Researcher: The target is an ScbR family autoregulator-binding transcription factor from unclassified Nocardioides.

Target sequence: MAMQDRAIDTREKVLLAAARVFDKHGYVGAGMAEIVLGTGMTRGAVYFHFSSKSDLARTLIERQHATWPAIQKSVESEGLQGLEAVHALIGRLNRQLRDDVTARAAIKLAREAGAIDDDMPSPFDDWCDDIGYRLRQAQLLGQMRTDLDPVTYAGIIVGMFLGVHEFTRIADRELTSGNATVLDPTRYHLDAMWELVLRGLSAR

Starting minibinder: GDEEKKEKKDIFILIFFYLFYLYKQTKSEIIVALDKIDNAGNGGGISDEDFKNLIKKLIILLILKKILKKILKYILKN

Modelled complex:
């Protein structure tokens, strides 16, 4: 029990150190030497857990991707449907990415999936598919205009969310570096963005 | 009116974030394309099609950056 717990804890330390390096540099720009340094472990100890940079990146992407079904189930368990479900999904994704550096790193890595492996999971595609389904549900419920393509608008919503996330990350890093720069226009709230989306989508 | 001006600003904010997403994605695609070229160890150089696609991405990146700067300047002034 104690030895298994220490091995899991050590593996998580390596993933966390890798996530910080990937979050800073992306996949292509990250090096194993910086990751090893960030763990405080020997190179051999790190490689015991992860054989390569791509192994680390794949693990992080798969971990984040695996959280999506639970996020969807939690929204369904609250009885949310259509546009309310979309709003809740985006909000939960936002909190996950705000609070968890491994999730943030995974999203940055997913933008570079072509450098990692051709068969990488695509969290963006899955989000678009599932949000599109709930937009179609919103049309059936009379919440959303029927002349709008749910597939197209799912892509717009996901893209807008990712844009907000990326812009907010810049502001957060400046605050944590001790710089006095506060980017007030960059502190946009998802609720405000959702209200604008809702005006464009609503049936009346 | 003030409400119409706020609605116009809000529309530009939505456009800004979507375009910012496209800008970041285009930048990542260029990085990946350059990494693939660097790692191709055949000595044959870059194909005409790969070169044309890279140039297209670079042009798109420049246009997006210019548009984003103009939109951001408008948002911050209003």
């Amino acid at each position: 029990m104690a030895m298994q717990d220490r091995a899991i804890d050590t593996r998580e330390k390596v993933l966390l150190a890798a996530a910080r390096v990937f979050d800073k540099h992306g996949y292509v720009g990250a090096g194993m030497a910086e990751i090893v340094l960030g763990t405080g472990m020997t190179r051999g100890a790190v490689y015991f857990h992860f054989s390569s940079k791509s192994d680390l990146a794949r693990t992080l992407i798969e971990r984040q991707h695996a959280t999506w079904p639970a996020i969807q189930k939690s929204v369904e368990s609250e009885g949310l449907q259509g546009l309310e479900a979309v709003h809740a999904l985006i909000g939960r994704l936002n909190r996950q990415l705000r609070d968890d550096v491994t999730a943030r790193a995974a999203i940055k890595l997913a933008r570079e999936a072509g450098a990692i492996d051709d068969d990488m999971p695509s969290p963006f595609d899955d989000w678009c598919d599932d949000i599109g389904y709930r937009l179609r549900q919103a049309q059936l419920l009379g919440q959303m205009r029927t002349d709008l393509d749910p597939v197209t608008y799912a892509g717009i919503i996901v893209g807008m969310f990712l844009g907000v996330h990326e812009f907010t990350r810049i502001a957060d890093r400046e605050l944590t570096s001790g710089n006095a720069t506060v980017l007030d226009p960059t502190r946009y709230h998802l609720d405000a963005m959702w209200e604008l989306v809702l005006r464009g989508l609503s049936a009346r | 009116g003030d409400e119409e001006k706020k609605e116009k600003k809000d529309i530009f904010i939505l456009i800004f974030f979507y375009l910012f997403y496209l800008y970041k994605q285009t930048k990542s695609e260029i990085i990946v394309a350059l990494d693939k070229i660097d790692n191709a160890g055949n000595g044959g150089g870059i194909s005409d099609e790969d070169f044309k696609n890279l140039i297209k991405k670079l042009i798109i990146l420049l246009i997006l950056k210019k548009i984003l700067k103009k939109i951001l300047k408008y948002i911050l002034k209003n």

Modeller: Nothing here is measured in a lab; structures and outcomes alike are computed predictions.

Researcher: Could Y21T+V32T in the binder strengthen its hold on the target?

Modeller: No, it likely reduces binding sharply. Binder Y21 rests against target G159 and L162, and binder V32 against target E112, G114 and A115. The mutant has no reliable placement. Threonine is much shorter than tyrosine and more polar than valine, so either patch may suffer.

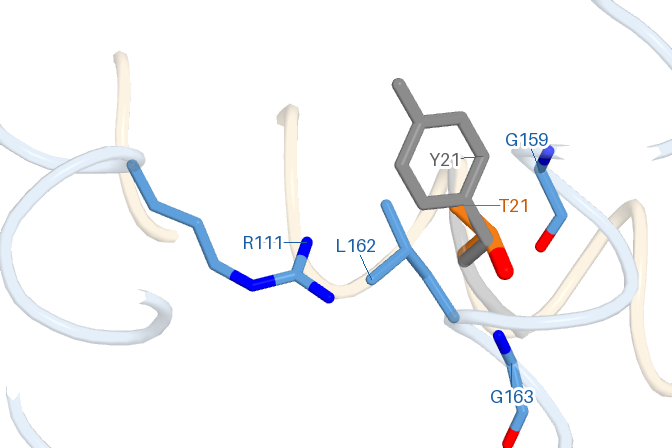
Y21T overlaid on the starting pose near target G159 and L162, with the old side chain gray, the new one orange and target residues blue. Each close-up shows one of several predicted models, with close polar atoms joined by dashes; some don't hold up in repeat predictions, and the text doesn't count them.

Researcher: What is the expected effect of V32K+D35F?

Modeller: It is expected to diminish binding greatly, leaving no convincing complex. Lysine puts a long, charged chain where binder V32 meets target A115 and its neighbours, while phenylalanine adds bulk where binder D35 touches target V28. Either could be a poor fit.

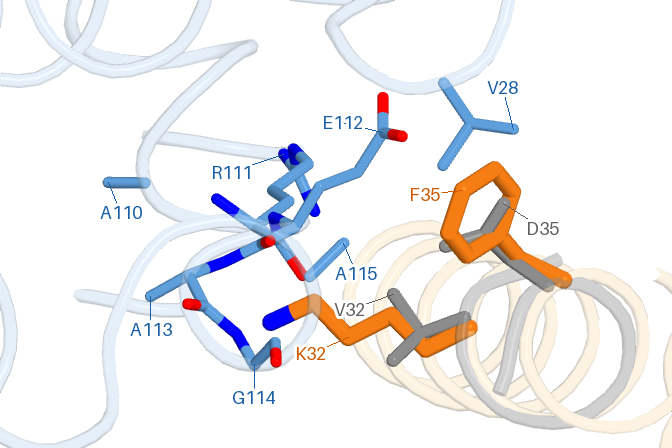
V32K+D35F overlaid on the starting pose near target V28, E112 and A115.

Researcher: Does I15L+E29Q improve or worsen binding?

Modeller: It improves predicted binding. Neither original residue has a consistent target contact, and L15 has none either. Binder Q29, however, hydrogen-bonds to the backbone of target R111 and lies against A115. Its amide can donate a hydrogen bond, which glutamate cannot, and it removes a negative charge near target E112. That is a plausible explanation, though the substitutions are not tested apart. Both carry forward into the parent sequence, the best design so far.

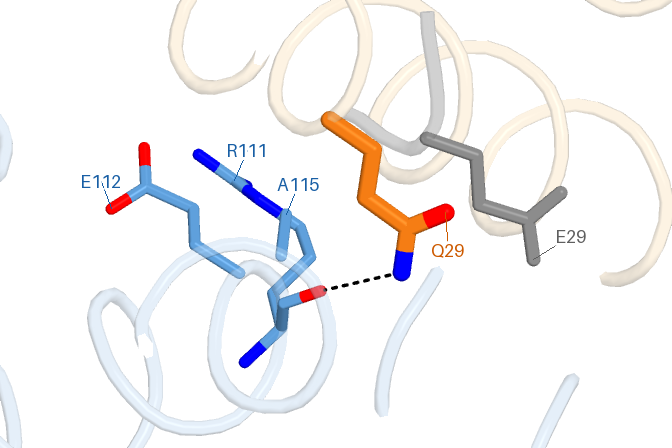
E29Q beside target R111, E112 and A115.

Researcher: Would you keep F17M+K24E or drop it?

Modeller: Drop it; predicted binding suffers badly. Binder F17 sits in a hydrophobic pocket of target M160, G163, V164, F167, L183, Y188 and M193, and binder K24 forms a salt bridge with target D172. The mutant finds no dependable pose. Methionine lacks the broad ring, and glutamate would face a like charge, so both are suspect.

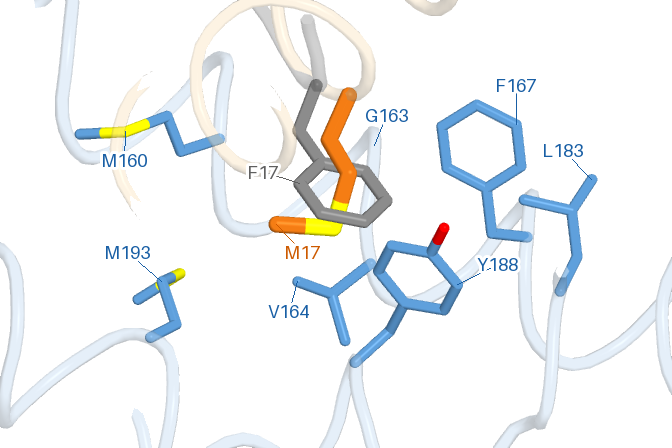
F17M among target M160, F167, Y188 and M193.

Researcher: Imagine the parent sequence with only F17S+L76I changed. How would its affinity compare?

Modeller: Its predicted affinity is far lower, and its position on the target is uncertain. A small, polar serine would leave the pocket around binder F17 mostly empty. That seems more disruptive than reshaping L76, which touches target V182 from the binder's second helix, but both change together.

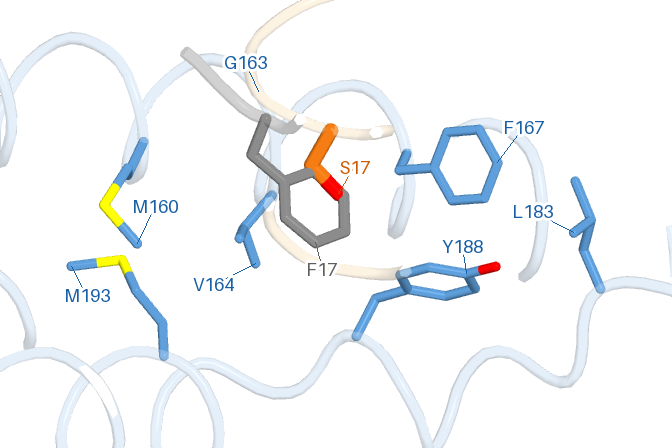
F17S among target M160, V164, F167 and Y188.

Researcher: Does L14I+Y21F confer better recognition of the target?

Modeller: Yes, predicted recognition improves. Binder I14 keeps leucine's contacts with target L196 and V197 and adds M160. In the parent sequence, Y21 touches target R111 and L162; F21 keeps those and also reaches F124 and G159. Shedding the hydroxyl may let the ring settle into this largely nonpolar patch. The credit belongs to the pair, and both join the parent sequence.

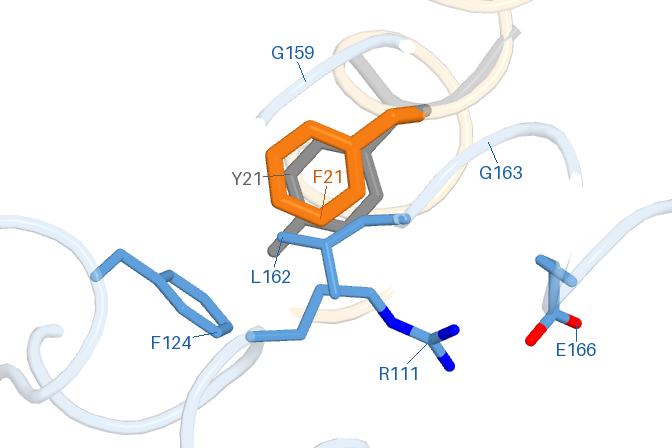
Y21F near target R111, F124, G159 and L162.

Researcher: Could Q25V+D35F boost binding?

Modeller: No, it likely weakens binding severely, with no trustworthy arrangement of the two chains. Binder Q25 lies along target R111, which a short valine may not reach, and valine also suits a helix less well. D35F, beside target V28, now appears in two weakened mutants, but never alone.

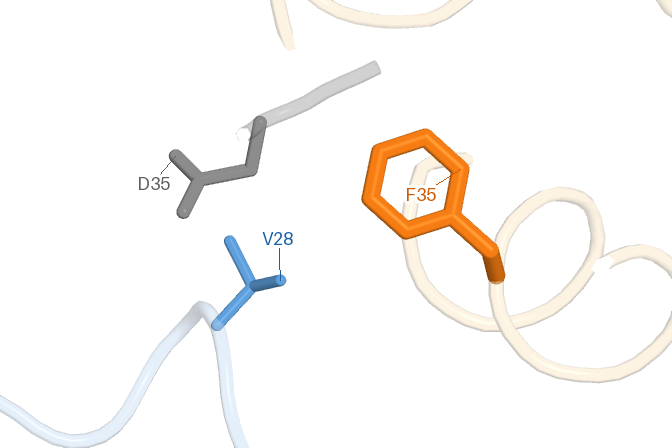
D35F overlaid on the parent pose beside target V28.

Researcher: In short, what should I expect from Q25Y+V32L?

Modeller: Expect a large loss of binding. Binder V32 nestles among target Y27, V28, E112, A115 and I116, and the mutant cannot be placed with confidence. Leucine is still hydrophobic but longer, so space may be tight there. A tyrosine ring at binder position 25 could equally crowd target R111.

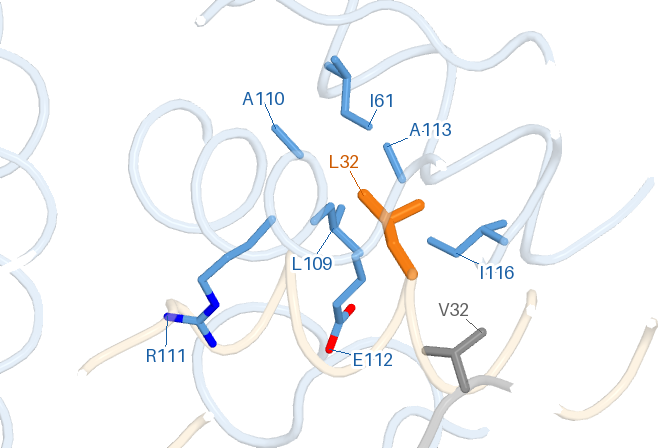
V32L overlaid on the parent pose near target R111, E112 and I116.

Researcher: Is binding better or worse with I13D+V32H?

Modeller: Much worse in the prediction, which yields no credible complex. Binder I13 covers target Y188, M193 and L196, a greasy surface where burying aspartate's charge should be costly. Histidine is larger and more polar than binder V32. Every replacement of that valine so far accompanies a loss, always with a second substitution present.

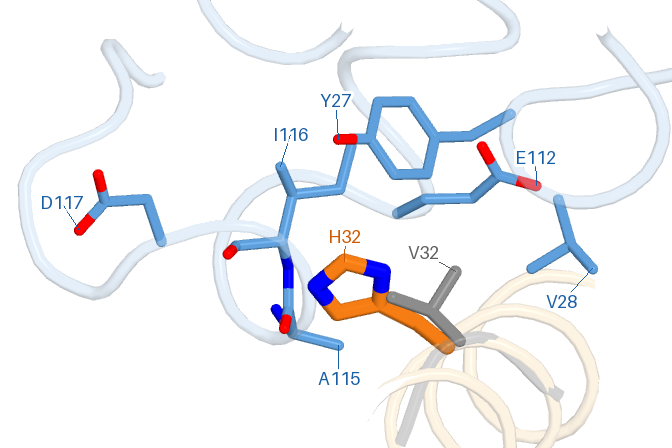
V32H overlaid on the parent pose near target V28, E112, A115 and I116.

Researcher: Should I keep or drop I11W+K24R?

Modeller: Keep it; computed binding improves. Binder I11 has no lasting contact, whereas the larger W11 reaches target Y153 and G200. Binder K24 now only rests against target E166, while R24 forms salt bridges with both E166 and D172, probably because its broad guanidinium group can span them. Elsewhere, binder E7 pairs with target R145, and binder F16 meets target L175. Either substitution may drive the gain, and both enter the parent sequence.

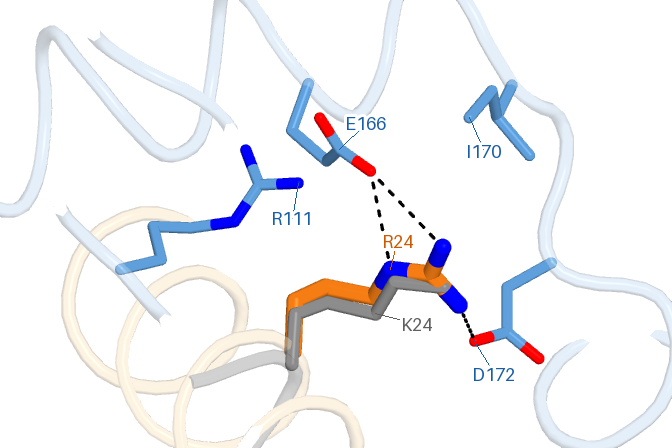
K24R near target E166 and D172.

Researcher: How would the affinity of an I14V+Y23K mutant compare with the parent's?

Modeller: It is predicted to be far lower, with no settled pose. Valine is a carbon smaller than binder I14 and may fill the space by target M160, L196 and V197 less well. Binder Y23 only grazes target D172 and E174. Lysine might seem suited to those acids, so these contacts do not readily explain so large a loss.

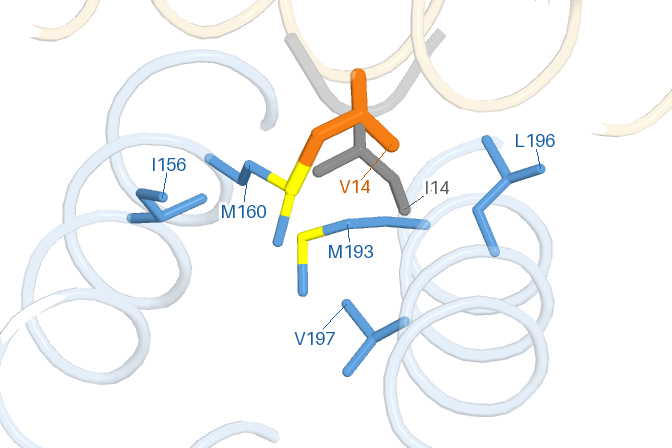
I14V near target M160, L196 and V197.

Researcher: Does F21P+L76A improve recognition?

Modeller: No, modelled recognition worsens greatly, and the binder has no clear placement. Proline removes the ring that meets target R111, F124, G159 and L162, and it probably distorts the binder's main contact helix. Alanine at binder position 76 also offers less surface to target V182.

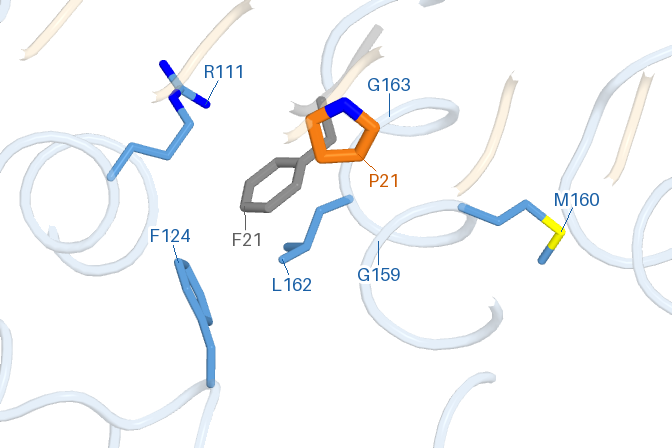
F21P overlaid on the parent pose near target F124, G159 and L162.

Researcher: Could Y23R+L76S tighten binding?

Modeller: No, it likely reduces binding by a wide margin, again without a dependable pose. Serine gives up the hydrophobic contact of binder L76 with target V182. As with lysine, a positive charge at binder position 23 brings no evident benefit near target D172 and E174. The sparse contacts leave the size of the loss unexplained.

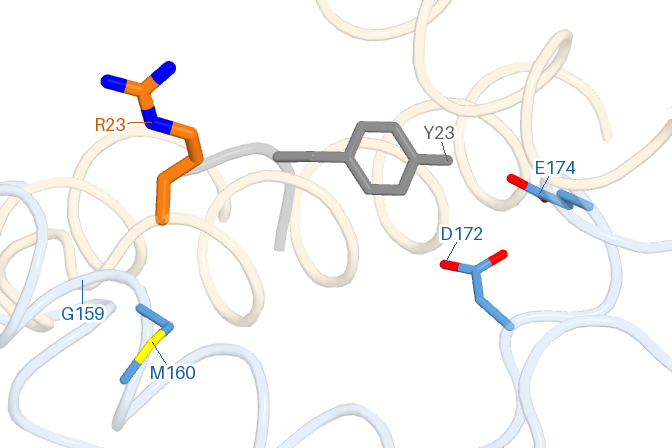
Y23R overlaid on the parent pose near target D172 and E174.

Researcher: What effect is expected from Y23L+Q25M?

Modeller: Binding is expected to fall steeply, and no convincing complex forms. Methionine resembles binder Q25 in length but lacks its polar amide beside target R111. Since both charged and hydrophobic replacements of binder Y23 accompany losses, its ring might support the binder's own structure. The target contacts cannot settle that.

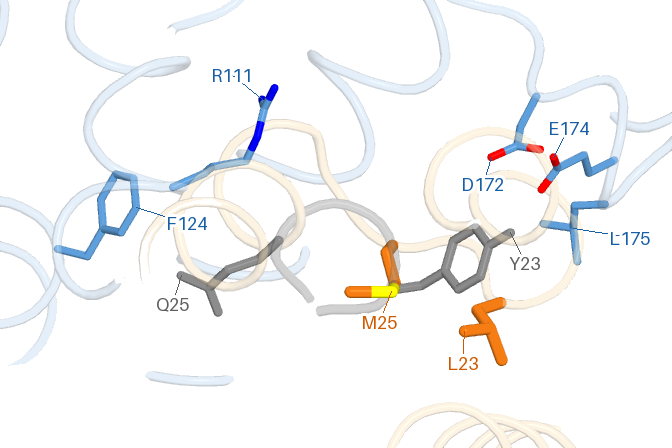
Y23L+Q25M overlaid on the parent pose near target R111, D172 and E174.

Researcher: Can you tell me whether F20I+L76W helps or harms binding?

Modeller: It harms predicted binding, though less drastically than the other losses. Binder F20 spans target G163, E166, F167 and L175, while I20 keeps only G163. Binder W76 still touches target V182. Binder R24 loses its salt bridge to target E166, and binder F16 and K69 leave target L175. New contacts, from binder Y23 to target L175 and binder L72 to target T176, apparently do not compensate. Losing the ring at position 20 is the likelier cause, though it is not isolated.

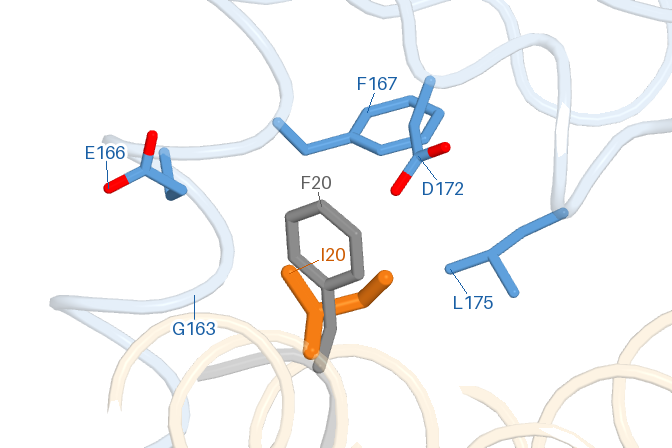
F20I near target G163, E166, F167 and L175.

Researcher: Is F17M+S28K one to keep or drop?

Modeller: Drop it; predicted binding falls heavily, with no reliable pose. Binder S28 lies against target E112, where lysine might offer a favorable charge but needs much more room. F17M again takes the ring out of the pocket by target F167 and Y188. Its recurrence in weakened mutants suggests that the ring matters, without proving it.

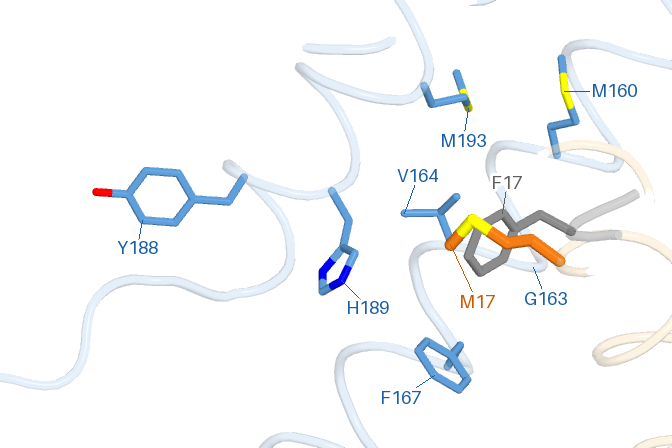
F17M near target M160, V164, F167 and Y188.

Researcher: Which design is best overall, and what does this target want?

Modeller: The best carries I11W+L14I+I15L+Y21F+K24R+E29Q. It is predicted to bind far better than the starting design, with a confidently modelled interface.

Final sequence: GDEEKKEKKDWFIILFFYLFFLYRQTKSQIIVALDKIDNAGNGGGISDEDFKNLIKKLIILLILKKILKKILKYILKN

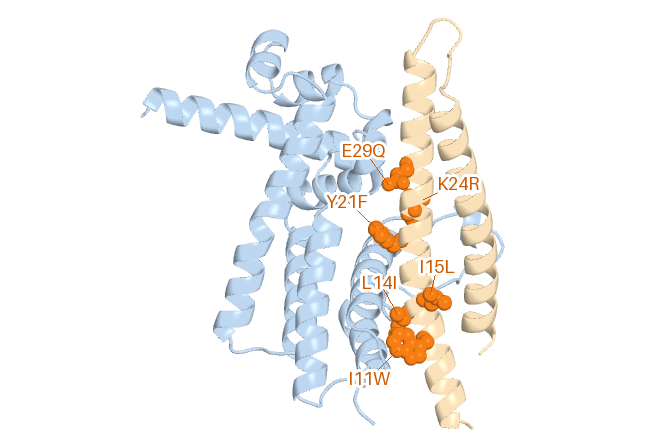
The final complex, with the target pale blue, the binder pale orange and side chains that differ from the start as orange spheres.

The predictions favor a long helix with a hydrophobic, aromatic-rich face. Binder F17 fills the pocket around target M160, F167, Y188 and M193, while F20 and F21 cover target G163 and G159, where the absence of side chains leaves room for rings. Binder I13 and I14 supply aliphatic packing by target L196, and W11 extends the face to target Y153.

Around that core, they favor matched polar groups: binder R24 for target E166 and D172, and a neutral amide at binder position 29 for the backbone of target R111. Further along, compact binder V32 suits target A115 and I116, and on the second helix binder L76 meets target V182.

They disfavor removing the rings at binder positions 17, 20 and 21, shrinking 14, placing acids at 13 or 24, and making 32 larger or more polar. Binder Y23 and Q25 also seem best left alone, despite their light contacts. Because every mutant combines two substitutions, each of these single-position preferences remains an inference.